# Designing an antibody Fv against a YCII-related domain protein

The target is a YCII-related domain-containing protein from Gammaproteobacteria. Its binding site combines a helix face, a strand running into a glycine- and proline-containing loop, and the C-terminal residues.

Target sequence: MYAVILLKDPERFARERWEQVPDLVDYEGGSYSLRAGPRQPLPTDREWDPVAVYALDELTEEEFQDLYASHRPHVAELGLKY

Starting Fv: VH: QVQLVESGGGVVQPGTSLRLSCAASGFTFSDYNMHWVRQAPGKGLEWVAIIWDDGDDKYYADSVKGRFTISRDNSRNTLYLQMNSLRAEDTAVYYCAKDLWGGGSPDPGIMDHWGQGTLVTVSS VL: DIQMTQSPSTLSASVGDRVTITCRASQSIYIQLAWYQQKPGKAPKLLIYKASTLQSGVPLRFSGSGSGTEFTLTISSLQPDDFATYYCQQYQEIPTFGQGTKVEIK

Backbone model:
């Protein structure tokens, strides 16, 4: 199982759990590409599945980094260490 | 822009210790994971260590584990490498490198900016 | 640790040539591969990450491809500035570098 975060826009994201992490997936009418992971977080006080992050395939890497940064303070998986 | 300046290299004898420093500027140092990478004269690159943005987690290459300690002072924008029990095989130029991603990325280990390096020579 | 093996170790080429460098991983690293360029006496410079994504400011003649265990760096038309040593590096886990490929003038 993989912990999946799909970043939609600066305000919205989805949290899913998948058995596979394809490079490209259709999600709620959008084409999302794998942008980070899958990767096991370093040990914490909680057990984590490997984490993968998706965003719309059309985003440039710079746009993805800005989007990621906007969610990092509020999305637990994006604050972990890998 | 992004600048990384290593210092503290020199010629030392085997079994001694040396501390390297890396002064960072041009980015928010406390947001980024940092690396040390070394290169023996005429040889390839060898990754040495990573420290996470908050300084709490560290990881080392097997070749230096137990002898080297990476640390950081985020208030001084400075990365350190404490090298103990130095060996001839540790002779190299040591580079400080910035991780591309801020902390929390599942893809640490992409090094987008590097310093010019500082030479450590371990010779009797 | 994941071993990275580059080929060739040395490559002689002329300006204008198409140059291809191969990097092989001892186990799957998916697309978690970076390419660096290093000139004598200088620090390495990031060219490519995620196997095929060009770093900002890198000329379009550089391209990367591959996934799993086999990866390629291509320079479509070699320029004088491109004579250097090239390293692949995986970041799927503990970073490890290939041994390097030196591109020399023919």
């Amino acid at each position: 199982m993989y912990a999946v975060i799909l970043l939609k826009d600066p305000e919205r994201f989805a949290r899913e759990r998948w058995e596979q992490v394809p490079d490209l997936v259709d999600y709620e009418g959008g084409s999302y590409s794998l942008r980070a992971g899958p990767r096991q977080p370093l040990p914490t006080d909680r057990e984590w599945d490997p984490v993968a992050v998706y965003a719309l395939d059309e985003l440039t890497e710079e746009e993805f980094q800005d989007l990621y940064a906007s969610h990092r303070p509020h999305v637990a998986e994006l604050g972990l260490k890998y | 822009q992004v600048q990384l300046v290593e210092s503290g290299g020199g010629v030392v004898q085997p079994g001694t210790s040396l501390r390297l420093s890396c002064a960072a500027s041009g980015f928010t140092f406390s947001d980024y994971n940092m690396h040390w990478v070394r290169q023996a004269p005429g040889k390839g690159l060898e990754w040495v260590a990573i420290i996470w943005d908050d300084g709490d987690d560290k990881y080392y290459a097997d070749s230096v584990k137990g002898r080297f300690t990476i640390s950081r002072d985020n208030s001084r924008n400075t990365l350190y490498l404490q090298m103990n029990s130095l060996r001839a095989e540790d002779t190299a130029v040591y580079y400080c490198a910035k991780d591309l991603w801020g902390g929390g990325s599942p893809d640490p280990g992409i090094m987008d900016h590097w310093g010019q390096g500082t030479l450590v020579t371990v010779s009797s | 640790d994941i071993q990275m093996t580059q080929s060739p170790s040395t490559l002689s080429a002329s300006v204008g040539d198409r140059v291809t460098i191969t990097c092989r991983a001892s186990q799957s690293i998916y697309i978690q591969l970076a390419w660096y360029q290093q000139k004598p006496g200088k620090a390495p410079k990031l060219l490519i990450y995620k196997a095929s994504t060009l770093q900002s400011g890198v000329p379009l003649r550089f391209s990367g491809s591959g996934s799993g265990t086999e990866f390629t760096l291509t320079i479509s038309s070699l320029q004088p500035d491109d004579f250097a040593t090239y390293y692949c590096q995986q970041y799927q886990e503990i970073p490890t570098f290939g041994q390097g490929t030196k591109v020399e003038i023919k």

H: and L: mark the antibody's heavy and light chains, and unprefixed residues belong to the target. Numbering is sequential along each chain. All structures and outcomes here come from computation, with nothing measured at the bench.

At the start, CDR-H3 lies against A36, Y68, R72 and Y82, while CDR-H2 meets L42 and K81. The light chain contacts R35, R39 and E61. Each variant is built on, and compared with, the best design so far, called the incumbent.

## 1. L:Y30F

Variant L:Y30F is predicted to be a greatly improved binder. In CDR-L1, the tyrosine has no stable target contact, whereas phenylalanine rests against V21 and P38. Removing the hydroxyl probably lets the ring settle on this nonpolar patch without burying a polar group. Elsewhere, L:S67 gains a hydrogen bond to D23, while H:D57 stops packing against K81 and the H:S105 backbone releases Y68. This becomes the incumbent.

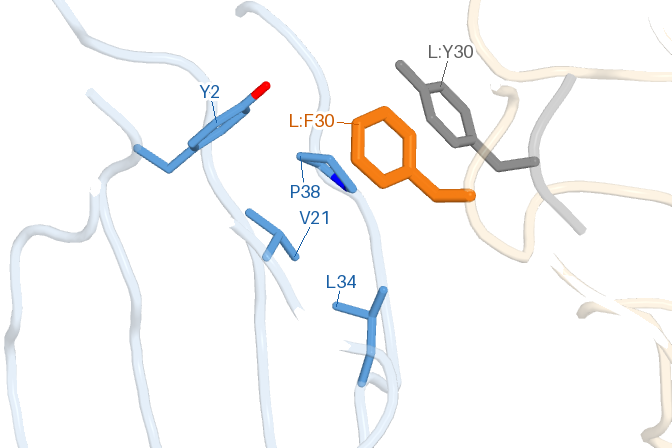
L:Y30F near Y2, V21, L34 and P38, with the old side chain gray, the new one orange and target residues blue. Each close-up shows one of several predicted models, with close polar atoms joined by dashes; the text follows the consensus of the predictions, so the two can differ.

## 2. H:D54S + H:G104D

Following H:D54S + H:G104D, the target is expected to be bound less well than by the incumbent. In CDR-H2, serine replaces the salt bridge to K81 with a hydrogen bond. In CDR-H3, the new aspartate keeps the backbone bond to Y68 and leans against R72. Losing the charge pair or glycine's flexibility could be responsible, but the two are not separated. Neither substitution is kept.

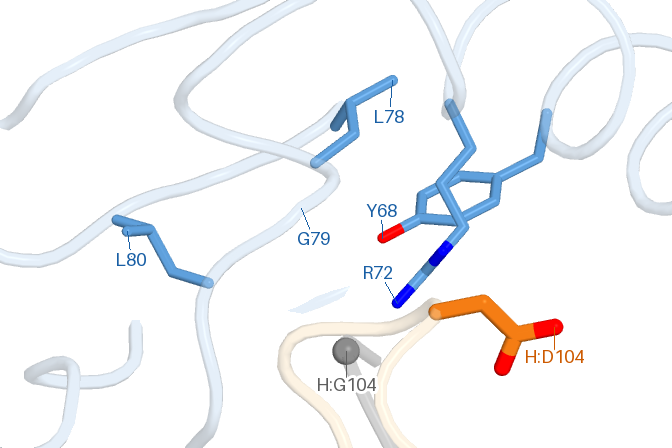
H:G104D with Y68, R72 and L78 to L80.

## 3. L:F30L

Introducing L:F30L sharply lowers predicted affinity. Leucine still touches P38 but no longer reaches V21, suggesting that a branched aliphatic group covers this patch less well than a flat ring. Heavy-chain contacts also rearrange, including loss of the H:D54 salt bridge to K81. Phenylalanine stays.

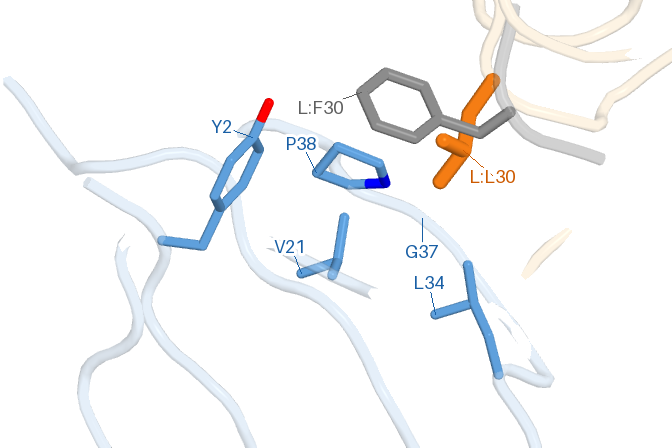
L:F30L with Y2, V21, L34, G37 and P38.

## 4. L:F30V + L:K50E

According to the prediction, L:F30V + L:K50E binds far worse than the incumbent. The complex cannot be modelled reliably, so only the old contacts are informative. L:F30 covers V21 and P38, while L:K50 in CDR-L2 lies against R35, bonds to its backbone and forms a salt bridge with E61. Valine removes the ring and glutamate may repel E61, so either could hurt. The pair is discarded.

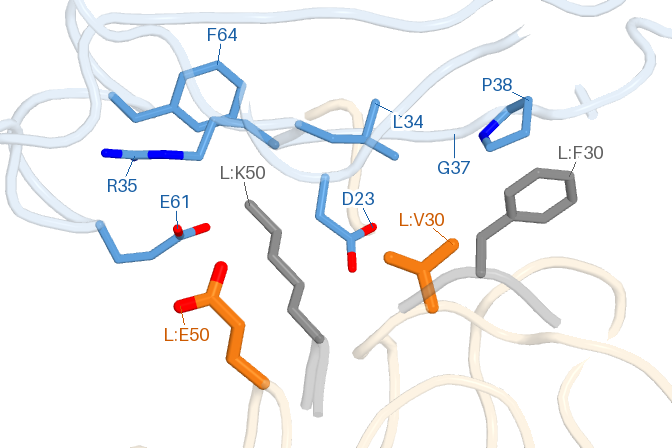
L:F30V + L:K50E with L34, R35, P38 and E61.

## 5. L:T53I

For the L:T53I variant, the modelled interface binds better. Threonine at this CDR-L2 position makes no consistent contact, but isoleucine packs against E61. Although glutamate ends in a charge, its methylene groups offer nonpolar surface, which the larger hydrophobic side chain plausibly uses. The substitution is carried forward.

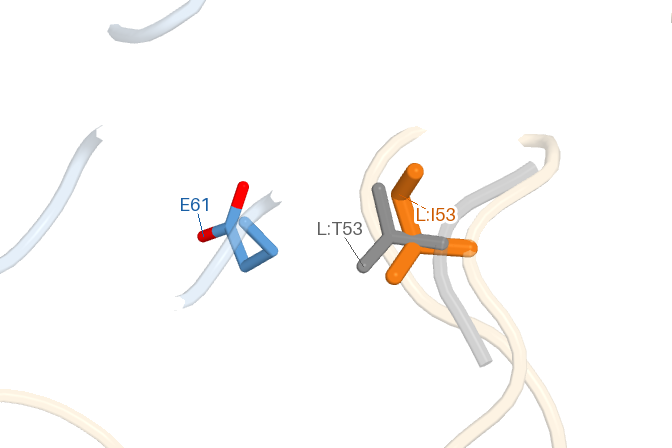
L:T53I with E61.

## 6. L:Q32E

Against the target, L:Q32E makes for an essentially unchanged binder in the prediction. The CDR-L1 glutamine sits against G37 and hydrogen-bonds to the P38 backbone. Glutamate keeps the packing but, lacking the amide donor, loses the bond. That bond alone apparently contributes little here. The incumbent retains glutamine.

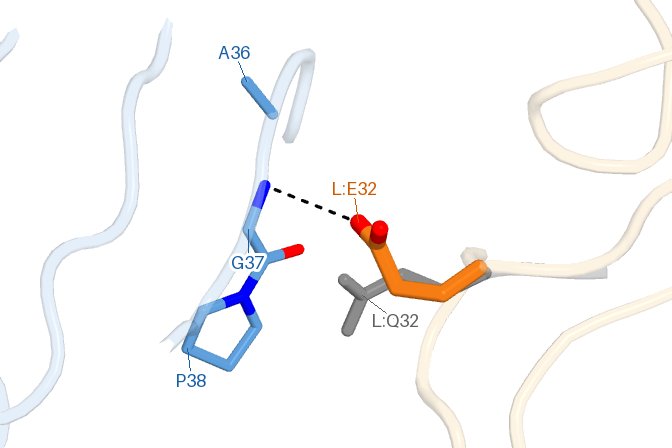
L:Q32E with A36, G37 and P38.

## 7. H:P106R

Variant H:P106R comes out as a severely compromised binder in the computation. The CDR-H3 proline nestles among A36, Y68 and Y82, and with arginine there is no trustworthy bound structure to inspect. A long, charged side chain probably fits poorly in this largely nonpolar spot, and the loop may also miss proline's rigidity. Proline stays.

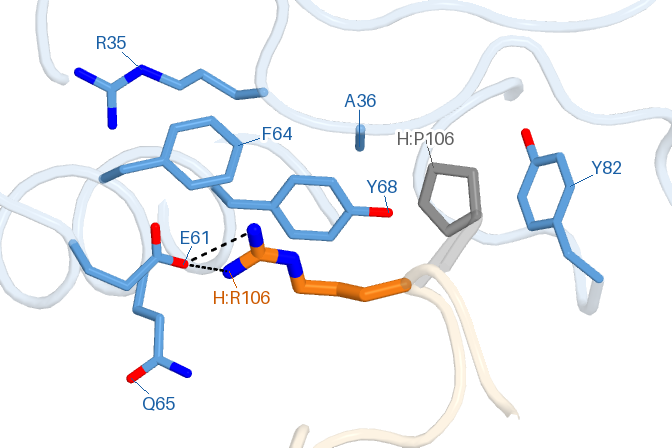
H:P106R with A36, F64, Y68 and Y82.

## 8. L:F30Y

Following L:F30Y, the target is predicted to be bound much more weakly. The restored tyrosine touches P38 but not V21. Nearby, L:I31 loses L34, and L:Q32 loses its contacts with G37 and P38. Heavy-chain gains at K81 and R72 do not compensate. This reversal supports the idea that the hydroxyl disturbs how CDR-L1 sits, and it is not kept.

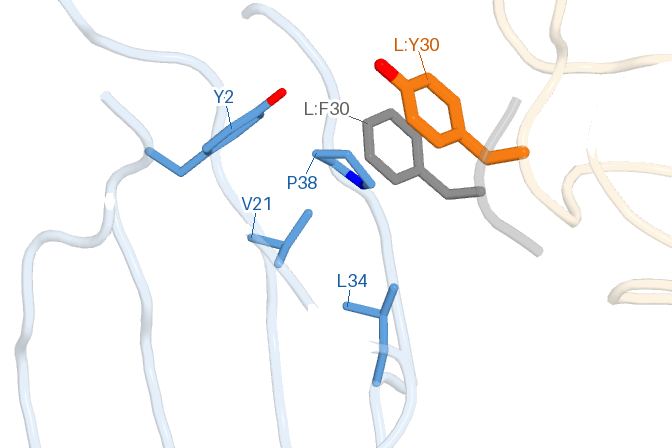
L:F30Y with Y2, V21, L34 and P38.

## 9. H:W101F + L:E93Q

Introducing H:W101F + L:E93Q raises computed affinity. In CDR-H3, phenylalanine packs against Q65 as tryptophan does. In CDR-L3, glutamine only grazes R39, like the glutamate it replaces. The direct contacts therefore do not explain the gain. A hydrogen bond appears between the H:G103 backbone and R72, perhaps reflecting a better-seated loop, but neither substitution can be credited alone. Both join the incumbent.

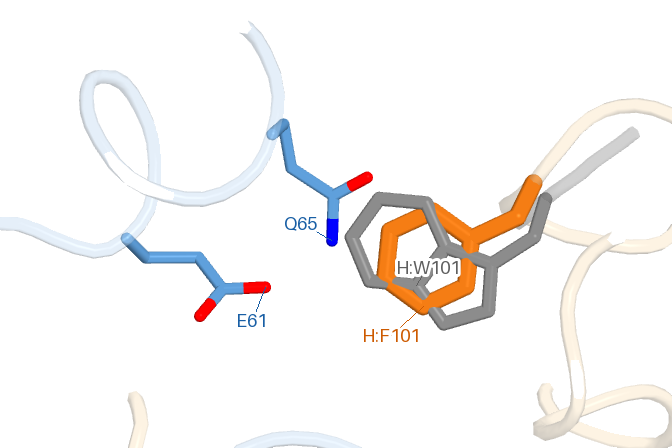
H:W101F with E61 and Q65.

## 10. H:F101L + L:Q32M

According to the prediction, H:F101L + L:Q32M binds far worse than the incumbent. Leucine hardly reaches Q65, where phenylalanine packs. Methionine lies along G37, P38 and R39 but gives up glutamine's hydrogen bonds to the G37 and P38 backbone. CDR-H3 contacts shift too: H:G103 releases R72, and the H:G104 backbone switches from Y68 to R72. The broader packing evidently does not offset the losses, though the blame cannot be divided. Both substitutions are dropped.

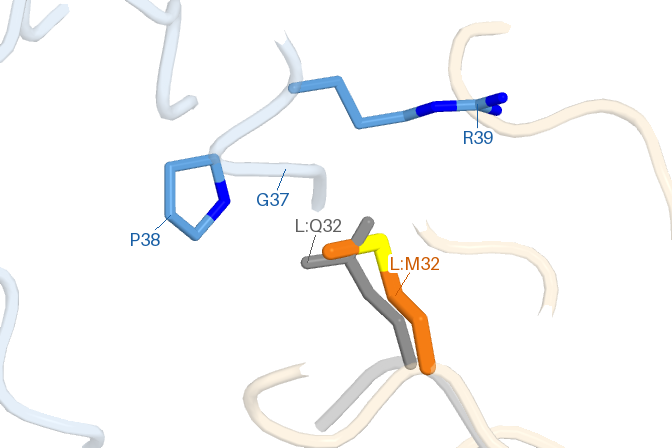
L:Q32M with G37, P38 and R39.

## 11. H:P106Y + L:F30V

For H:P106Y + L:F30V, predicted binding at the interface is much weaker. Tyrosine keeps proline's contacts with A36 and Y68 but loses Y82. Valine touches only P38, whereas the incumbent's L:F30 now spans Y2, V21 and P38. Neighbouring CDR-L1 contacts with L34 and G37 also disappear. Both nonpolar patches seem less well filled, and the incumbent stands.

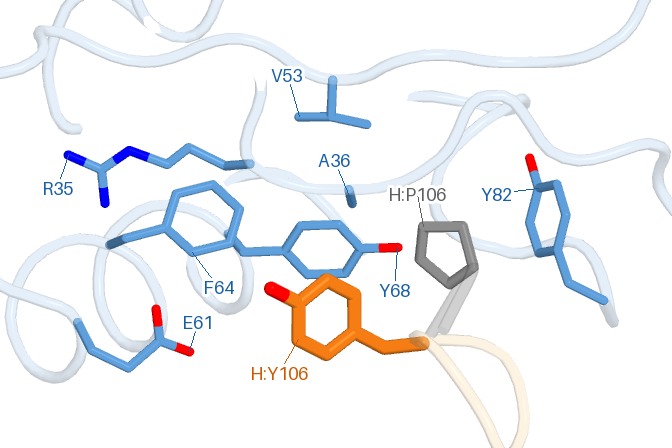
H:P106Y with A36, F64, Y68 and Y82.

## 12. H:Y59A + H:D107M

H:Y59A + H:D107M is expected to make for a far worse binder. Alanine removes the CDR-H2 ring that rests on L42. In CDR-H3, methionine preserves packing against A36 but loses aspartate's hydrogen bond to the G37 backbone. L:Q32 also loses its bond to G37, and L:K50 its packing against E61. Uncovering L42 or loosening the hold on G37 could each account for the drop. Neither change is retained.

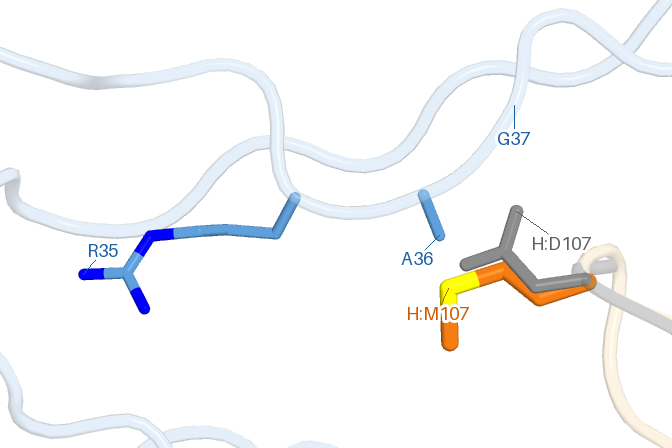
H:D107M with R35, A36 and G37.

## 13. L:Y91D + L:Q92V

Variant L:Y91D + L:Q92V behaves as a weaker binder in the model. Both CDR-L3 positions still bond to R39 through their backbones, but valine cannot reproduce glutamine's hydrogen bond to the P38 backbone. That loss may matter, or the tyrosine ring may help support the loop. The added negative charge yields no salt bridge with R39. The incumbent is unchanged.

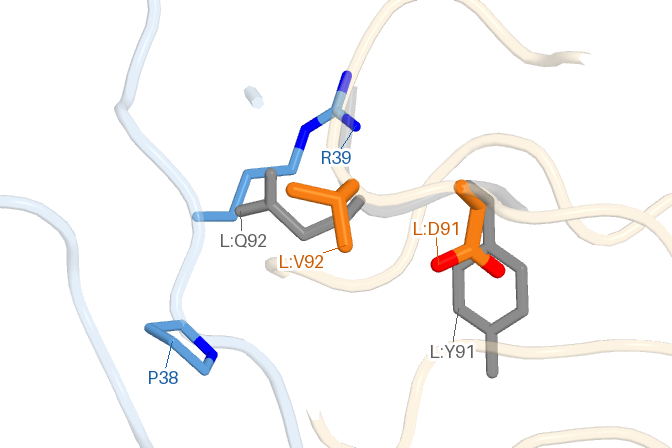
L:Y91D + L:Q92V with P38 and R39.

## 14. L:Q93S

Following L:Q93S, the target is expected to be bound about as well as by the incumbent. Glutamine and serine both merely brush R39, so shortening this peripheral side chain probably removes little of value. Glutamine is retained.

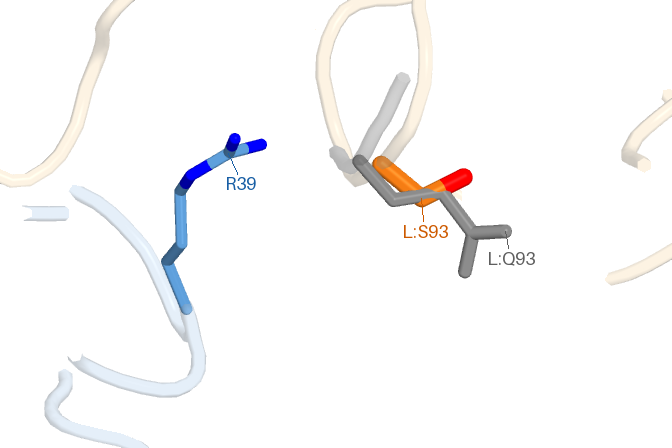
L:Q93S with R39.

## 15. L:F30R

Introducing L:F30R greatly lowers modelled affinity. Arginine forms a salt bridge with D23, packs against L34 and bonds to the G37 backbone, but abandons Y2, V21 and P38. CDR-H3 contacts rearrange as well, with H:P106 losing Y82. The new polar interactions, which must compete with water, apparently cannot replace the ring's nonpolar packing. Phenylalanine stays.

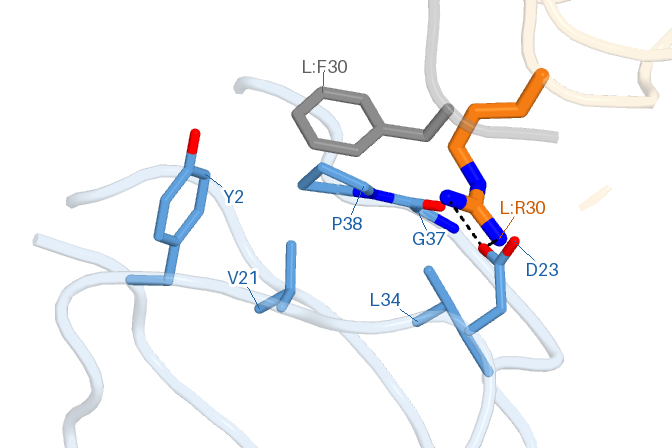
L:F30R with Y2, V21, D23, L34, G37 and P38.

## The resulting design and what the target wants

The best design carries L:Y30F + L:T53I + H:W101F + L:E93Q. It is predicted to bind far better than the starting Fv, with a confidently modelled interface.

Final Fv: VH: QVQLVESGGGVVQPGTSLRLSCAASGFTFSDYNMHWVRQAPGKGLEWVAIIWDDGDDKYYADSVKGRFTISRDNSRNTLYLQMNSLRAEDTAVYYCAKDLFGGGSPDPGIMDHWGQGTLVTVSS VL: DIQMTQSPSTLSASVGDRVTITCRASQSIFIQLAWYQQKPGKAPKLLIYKASILQSGVPLRFSGSGSGTEFTLTISSLQPDDFATYYCQQYQQIPTFGQGTKVEIK

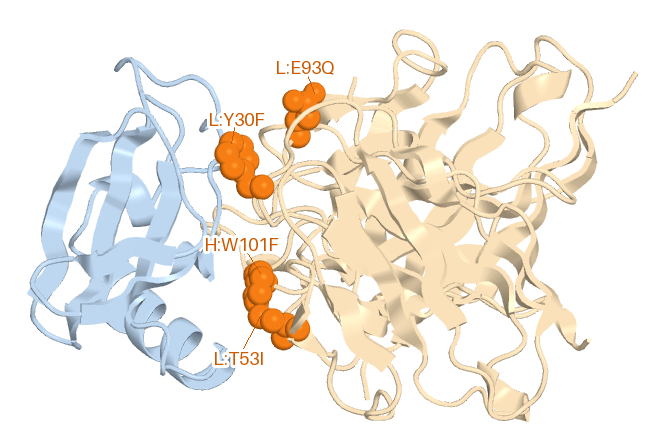
The whole final complex, with the target pale blue, the binder pale orange and side chains that differ from the start as orange spheres.

The predictions most clearly favor phenylalanine at L:30, against Y2, V21 and P38. Tyrosine, leucine and arginine each fare far worse, as do both pairs containing valine. Around E61, they favor hydrophobic isoleucine at L:53, alongside the retained positive charge of L:K50.

In CDR-H3, they favor compact proline at H:106, among A36, Y68 and Y82. Phenylalanine at H:101 is favored together with L:Q93, although serine does about as well at that light-chain position.

Paired substitutions give less direct support for keeping acidic H:D54 opposite K81, aromatic H:Y59 on L42, glycine at H:104 and tyrosine at L:91. The same applies to H:D107 and L:Q92, whose polar side chains bond to the backbone of G37 and P38, respectively. L:32 accepts glutamine or glutamate.

On this computed evidence, avoid bulky replacements for H:P106 and polar groups at L:30, and be wary of negative charge facing E61 or of trading backbone-binding polar side chains for hydrophobic ones.